The target is human prolactin-inducible protein.

Target sequence: QDNTRKIIIKNFDIPKSVRPNDEVTAVLAVQTELKECMVVKTYLISSIPLQGAFNYKYTACLCDDNPKTFYWDFYTNRTVQIAAVVDVIRELGICPDDAAVIPIKNNRFYTIEILKVE

Starting nanobody, numbered sequentially rather than by an antibody scheme: QWQLVESGGGLVQAGGSLRLSCTASGFLLSDVLNGWYRQTAGNEREWVAFISADGRTRYADSVEGRFTISRDNAKNTVYLQMNSLKPEDTAVYYCAAIGLDYERNRITTYWGQGTPVTVSS

Backbone model:
Amino acid sequence: QDNTRKIIIKNFDIPKSVRPNDEVTAVLAVQTELKECMVVKTYLISSIPLQGAFNYKYTACLCDDNPKTFYWDFYTNRTVQIAAVVDVIRELGICPDDAAVIPIKNNRFYTIEILKVE
Amino acid sequence: QWQLVESGGGLVQAGGSLRLSCTASGFLLSDVLNGWYRQTAGNEREWVAFISADGRTRYADSVEGRFTISRDNAKNTVYLQMNSLKPEDTAVYYCAAIGLDYERNRITTYWGQGTPVTVSS
């Protein structure tokens, strides 16, 4: 059965390296391949626990005409692997007129980067 | 199901070079963060080099400029080119694939069996 990928992670930008406790901004840009809107939930996962704004989860309406960009500011004093995750979900009240696809399968997309602390 | 098989380790004189290879089966290396770690007796495994799904590379300070990580997606194989080897590079080198365990919502590392490298002075 055709399981066309619905989400492109255009980029997940984090600095190649930082000093301990420098403020880090992680930037995730996503685009849908569909001509319809979808509700997406975006969040980060780390290899070690991180606190604060790192744990914020976004919910947004993603439509075909523009990528959406999400930001997280955080700190770490250790090198860490970070996954950026995009879930396509069903949630009312997010897209105009609730005009969004209902996800059936293959609803989670991710990429992983390493943030080096030196 | 998921397997990583390393090769290319051995004995080499200081200043020499080795190329390590790691071939994956059961999954695509281009979908995950790939890397090399090394371990000396009595110590924890330390990371050496990573290559991300989109091809971005990162290196530990102790090897930067001497080692190069690369990936051949057609062969589902990741490489570590080790140049200007020093006796302190002596270790067992492990291939790693780092991905997301969806069920537990956690980053998970899969390891190869390891390939020993000895650098003699």
């Amino acid at each position: 059965q055709d399981n066309t990928r619905k989400i492109i992670i255009k980029n997940f930008d984090i600095p190649k390296s930082v000093r301990p406790n420098d403020e880090v901004t992680a930037v995730l840009a996503v685009q849908t391949e569909l001509k319809e809107c979808m509700v997406v939930k975006t969040y980060l996962i780390s290899s070690i626990p991180l606190q604060g704004a790192f744990n914020y989860k976004y919910t947004a309406c993603l439509c075909d005409d523009n990528p959406k960009t999400f930001y997280w500011d955080f700190y770490t004093n250790r090198t860490v692997q970070i996954a950026a995750v995009v879930d396509v979900i069903r949630e009312l009240g997010i897209c105009p007129d609730d005009a969004a696809v209902i996800p059936i399968k293959n609803n989670r997309f991710y990429t992983i980067e390493i943030l080096k602390v030196e | 199901q998921w397997q990583l098989v390393e090769s290319g380790g051995g004995l080499v004189q200081a200043g020499g070079s080795l190329r390590l290879s790691c071939t994956a089966s059961g999954f695509l290396l281009s979908d995950v963060l790939n890397g090399w770690y090394r371990q000396t007796a009595g110590n924890e495994r330390e990371w050496v080099a990573f290559i991300s799904a989109d091809g971005r590379t990162r290196y530990a300070d102790s090897v930067e400029g001497r080692f190069t990580i690369s990936r051949d997606n057609a062969k589902n194989t990741v490489y570590l080119q080790m140049n200007s080897l020093k006796p302190e590079d002596t270790a067992v080198y492990y291939c790693a694939a780092i991905g997301l365990d969806y069920e537990r919502n956690r980053i998970t590392t899969y390891w190869g069996q390891g390939t020993p490298v000895t650098v003699s002075s």

All structures here are computed, so every effect on binding is a prediction and not a measurement.

Candidate 1 carries L28K in CDR1 and R56N in CDR2. L28 has no stable partner on the target, while R56 forms a salt bridge with target D13. The pair is predicted to impair binding, and the starting design remains the current lead. Neither new residue holds a steady contact, and the nanobody shifts, separating its W47 from target K116. The two mutations' shares in the loss cannot be told apart.

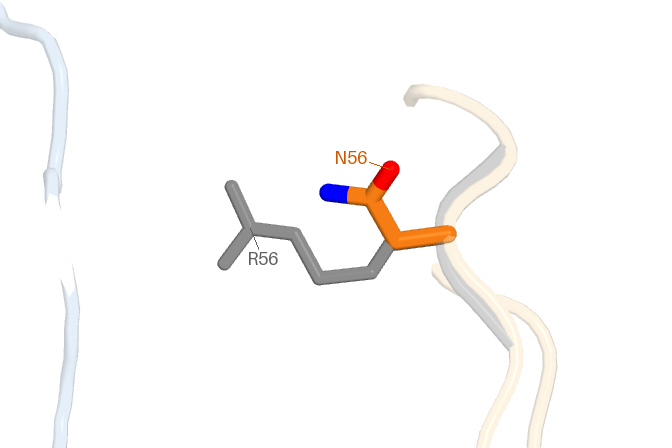
R56N with the old binder overlaid on the new pose, old side chain gray and new one orange; target residues, otherwise blue, are too distant to draw. Throughout, dashed lines are the polar contacts of just the one model drawn; the text counts only contacts that most of the models share.

Candidate 2 combines R58Y in CDR2 with G99V in CDR3. R58 forms a salt bridge with target E113, hydrogen bonds to the backbone of target P15 and I114, and lies against K16 and I114. G99 only grazes target Y110 and I112. This design is far superior by the score and becomes the current lead. Y58 hydrogen bonds to E113 and rests on I114, while V99 stays peripheral. Binder L33 and L100 gain contacts with target I114 and V85, respectively, although binder R56 loses its bridge to D13. Broader hydrophobic packing may explain the gain, which belongs to the pair.

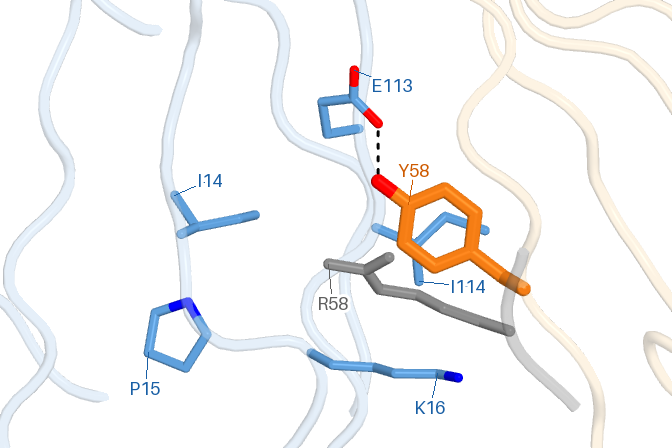
R58Y beside target I14, P15, K16, E113 and I114.

Candidate 3 introduces R56Y and, in CDR3, L100M. In the current lead, R56 pairs with target E113 and hydrogen bonds to the target F12 backbone. L100 sits against target I45, V85 and Y110, with a backbone hydrogen bond to Y110. Predicted binding is essentially unchanged, and neither mutation is kept. M100 reproduces the leucine's contacts, suggesting that either hydrophobic side chain suits this patch. Y56 lies against target K16, and binder S52 loses its bond to E113.

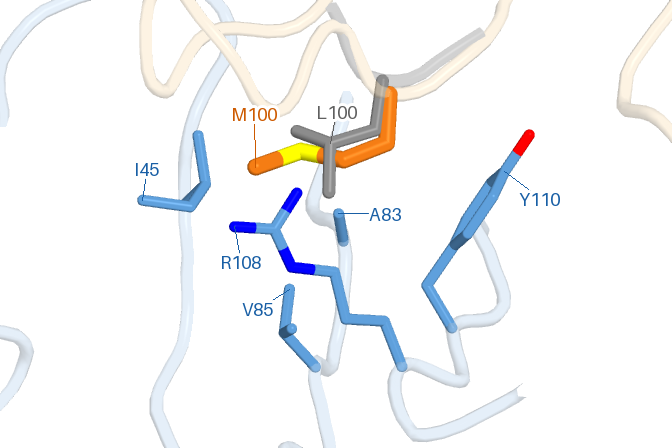
L100M among target I45, A83, V85, R108 and Y110.

Candidate 4 makes two CDR2 mutations, D54N and Y58R. D54 sits near the like charge of target E113, while Y58 bonds to E113 and touches target I114. The candidate underperforms in silico and is dropped. N54 finds no lasting partner, and R58 engages E113 and the target I112 backbone. The pose moves, taking binder L33 and F50 off I114, which may outweigh any relief of charge repulsion.

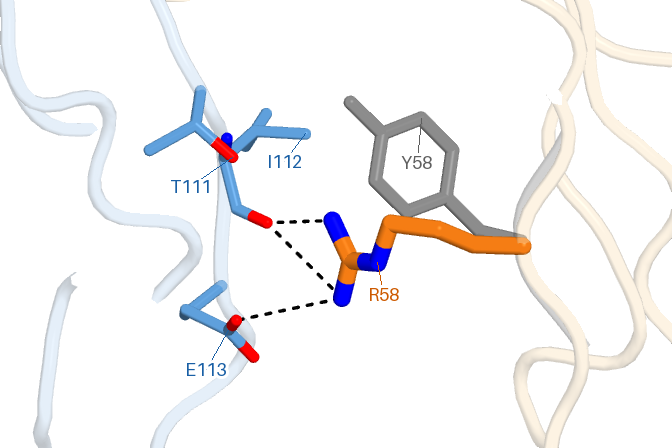
Y58R near target T111, I112 and E113, with the old binder overlaid on the new pose.

Candidate 5 pairs R56N with V99P. R56 engages target F12 and E113, and V99 brushes target Y110 and I112. The result is far inferior by the score, so the current lead stands. No reliable pose emerges from which to read contacts. Proline restricts the backbone and removes an amide hydrogen, so it might distort CDR3, but this pair does not isolate its effect.

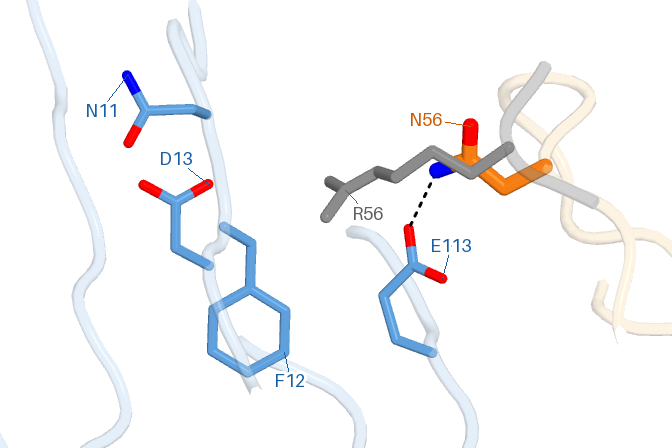
R56N with target N11, F12, D13 and E113.

Candidate 6 carries R56N alone, again replacing the arginine that contacts target F12 and E113. It is predicted to improve binding slightly and becomes the current lead. N56 hydrogen bonds to E113, so a short, neutral side chain appears sufficient here. The earlier losses with R56N therefore probably reflect the accompanying mutations or the sequence background.

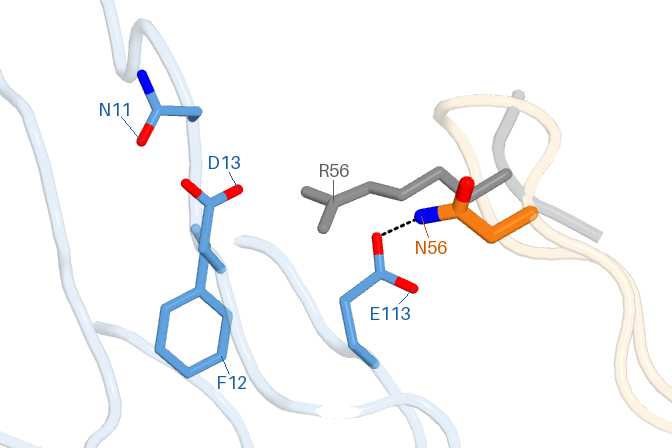
R56N near target N11, F12, D13 and E113.

Candidate 7 brings D54F together with Y102D in CDR3. D54 lies close to the negative charge of target E113, and Y102 leans on target R108. The design outperforms the current lead in silico, and both mutations carry forward. F54 spreads across target strand residues I9, K10, N11 and T111, while D102 forms a salt bridge with R108. Trading repulsion for packing and adding a complementary charge are both plausible benefits, though neither is tested alone.

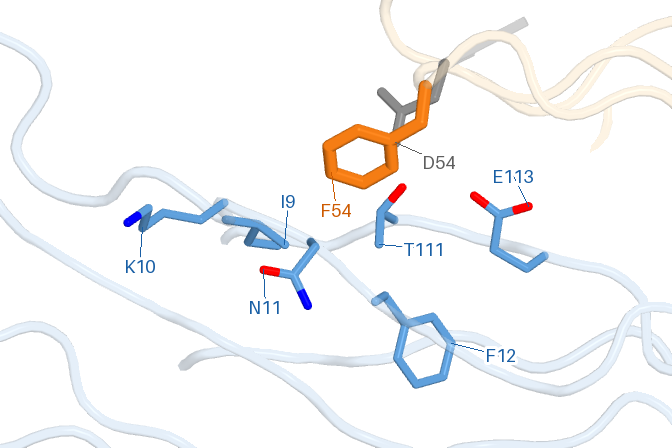
D54F among target I9, K10, N11, F12, T111 and E113.

Candidate 8 tests A53T in CDR2 with D102Q. A53 has marginal contact with target T111, and D102 pairs with target R108. The candidate is level by the score and is not adopted. T53 remains marginal, while Q102 lies against R108 without a salt bridge. That charge pair seems dispensable, at least when other contact with R108 replaces it.

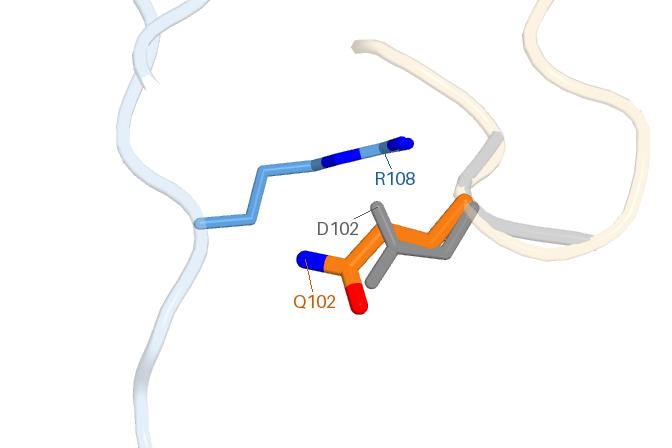
D102Q next to target R108.

Candidate 9 contains F54S and Y58R. F54 covers target I9, K10, N11 and T111, while Y58 contacts target E113 and I114. Together they are predicted to impair binding severely and are discarded. S54 merely skims E113. R58 forms a salt bridge with E113 and bonds to the backbone of target K16 and I114, but CDR3 loses its hydrogen bond to target Y110 and its salt bridge with target R108. The new polar contacts apparently cannot offset these losses and the missing aromatic packing.

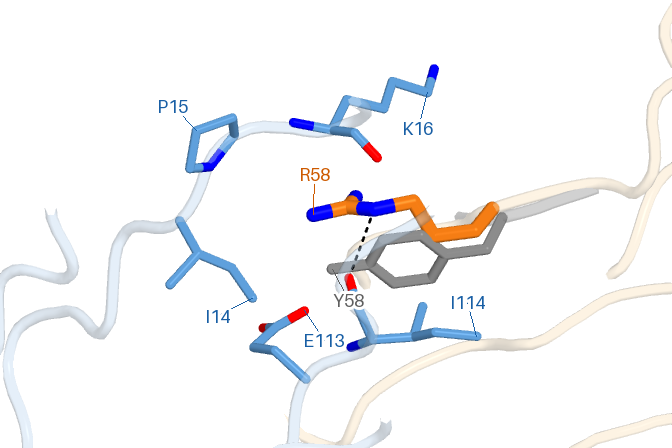
Y58R beside target I14, P15, K16, E113 and I114.

Candidate 10 makes the single mutation N56K, replacing a residue that touches and hydrogen bonds to target E113. It performs about equally in silico, and N56 stays. K56 reaches instead to the target I14 backbone and lies along target K16. Position 56 seems able to exchange one partner for another at little cost.

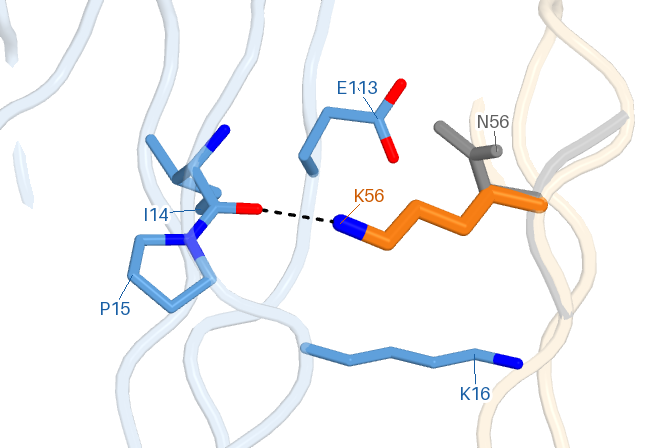
N56K with target I14, P15, K16 and E113.

Candidate 11 has Y58R on its own, at the tyrosine that bonds to target E113 and rests on target I114. It underperforms by a wide margin in silico, and Y58 is retained. The modeled placement is too uncertain for contacts to explain the result. In this background, the rigid ring may seat CDR2 in a way that a flexible arginine does not.

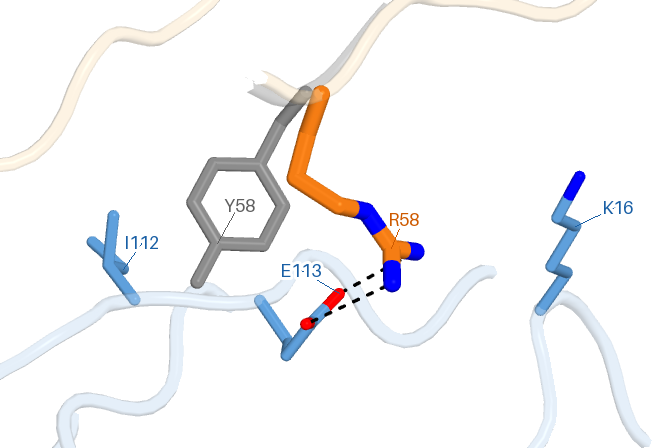
Y58R near target K16, I112 and E113, with the old binder overlaid on the new pose.

Candidate 12 joins F54R to V99G. F54 lies over target I9, K10, N11 and T111, and V99 lightly touches target Y110 and I112. The design is inferior by the score and is set aside. R54 hydrogen bonds to N11 and the backbone of I9 and K10, but packs only against N11, while G99 remains peripheral. This patch may prefer a broad ring to extra hydrogen bonds, although glycine could also contribute by loosening CDR3.

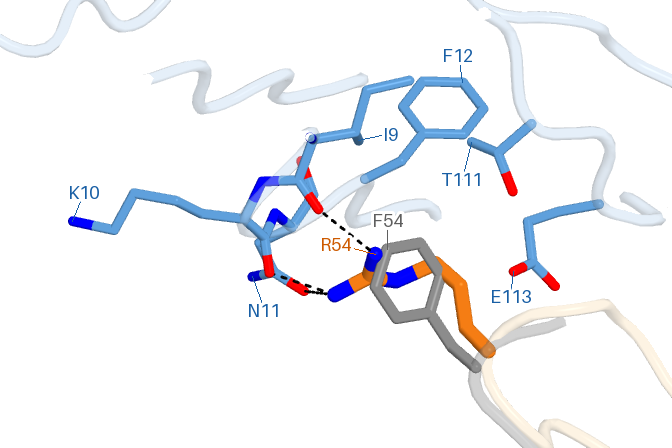
F54R among target I9, K10, N11, F12, T111 and E113.

Candidate 13 combines Y58N with I107W in CDR3. Y58 contacts target E113 and I114, while I107 nestles among target I45, S46, S47, Q81, I82 and A83. The combination is predicted to impair binding and is not kept. N58 still touches I114 but lacks the E113 bond. W107 keeps the isoleucine's partners, adds target I112 and bonds to the S46 backbone, yet binder L100 comes away from target I45 and V85. The bulky indole may displace its neighbor, or the loss of tyrosine may be responsible.

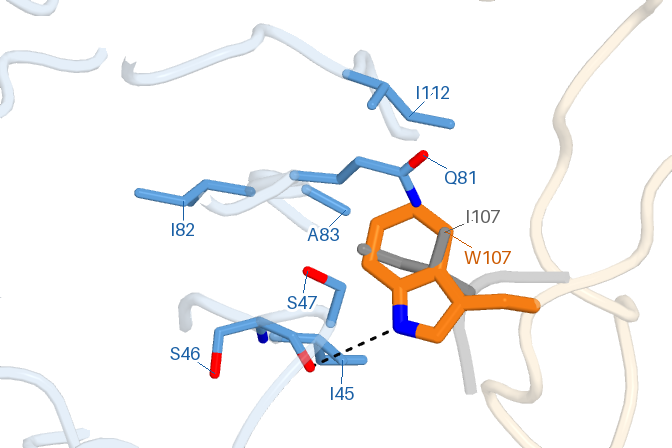
I107W among target I45, S46, S47, Q81, I82, A83 and I112.

Candidate 14 applies Y58R and V99G, restoring both starting residues. Y58 engages target E113 and I114, and V99 sits at the edge of target Y110 and I112. Predicted binding is about the same, and the current lead is unchanged. R58 lies against target K16 and I114 and bonds to their backbones, while G99 makes little contact. Since Y58R alone is so costly, the two positions appear coupled. Glycine's flexibility may let the nanobody settle in a way that accommodates arginine, though the contacts at 99 do not show how. The large advantage that Y58 and V99 bring in candidate 2 evidently depends on the surrounding sequence too.

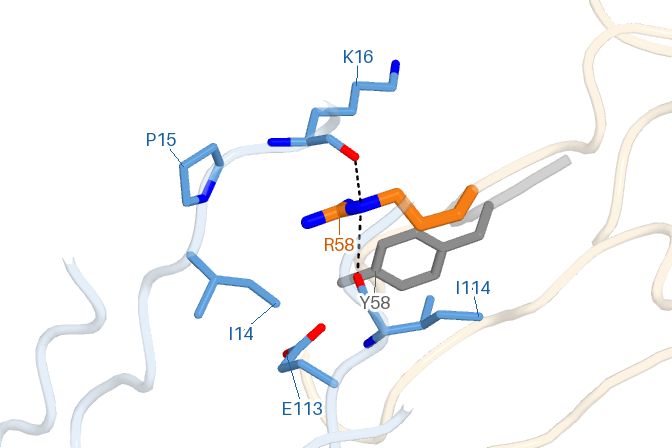
Y58R with target I14, P15, K16, E113 and I114.

Candidate 15 carries I98H in CDR3, where isoleucine only grazes target Q81 and I112. It underperforms in silico and is dropped. H98 presses against Q81 and hydrogen bonds to it, but binder I107 loses contact with target I45, S46 and S47. The new bond likely comes at the expense of more valuable packing nearby.

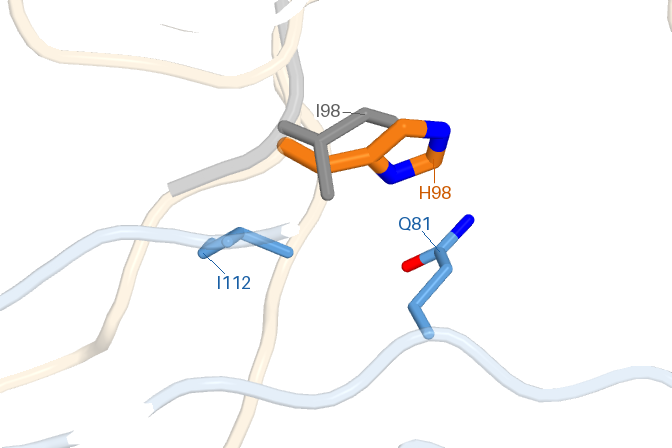
I98H beside target Q81 and I112.

Candidate 16 places I98T at the same site, again replacing light contact with target Q81 and I112. It is comparable by the score, and I98 stays. T98 is just as peripheral, and binder I107 keeps its contacts. A compact, branched side chain seems to fit here whether or not it is polar.

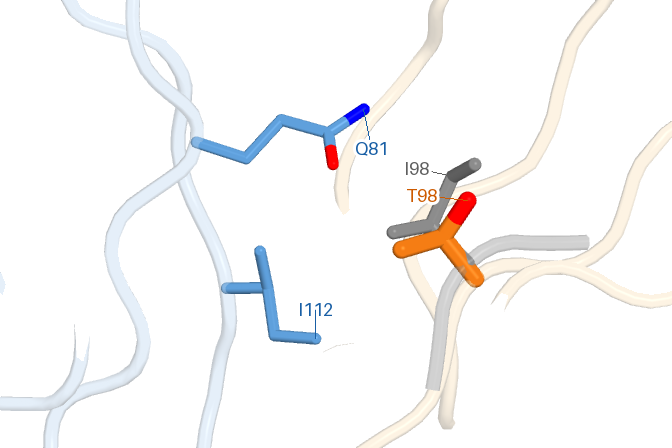
I98T beside target Q81 and I112.

The best design overall is candidate 7, which carries D54F, N56 from R56N, R58Y, G99V and Y102D. It is predicted to bind far better than the starting nanobody, and its interface is modeled with confidence.

Final sequence: QWQLVESGGGLVQAGGSLRLSCTASGFLLSDVLNGWYRQTAGNEREWVAFISAFGNTYYADSVEGRFTISRDNAKNTVYLQMNSLKPEDTAVYYCAAIVLDDERNRITTYWGQGTPVTVSS

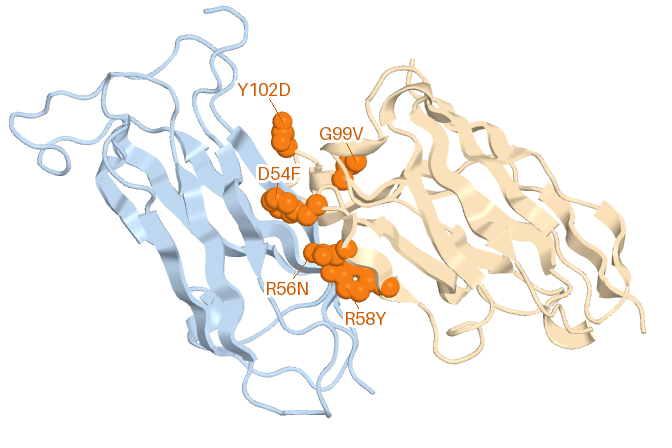
The whole final complex, with the target pale blue, the binder pale orange and the side chains that differ from the start as orange spheres.

The predictions favor a binder that covers this target's strands with hydrophobic and aromatic side chains. In CDR2, that means F54 over target I9, K10, N11 and T111, and Y58 joining binder L33 and F50 on target I114. In CDR3, it means leucine or methionine at 100 against target I45, V85 and Y110, and isoleucine at 107 against the target's I45 to S47 and Q81 to A83 segments.

Polar contacts surround this packing. Binder S52, N56 and Y58 hydrogen bond to target E113, binder D102 and N105 engage target R108, and the untested framework residues D61 and E64 form salt bridges with target K116. Binder position 56 tolerates varied side chains, 102 accepts aspartate or glutamine, and 98 accepts isoleucine or threonine.

The predictions disfavor histidine at binder position 98, and arginine at 58 when 99 is valine. Serine or arginine at 54, proline at 99, and N58 with W107 also warrant caution, though each is seen only in a double mutation. Across these models, an added hydrogen bond or salt bridge seldom compensates for disturbing the packing already in place.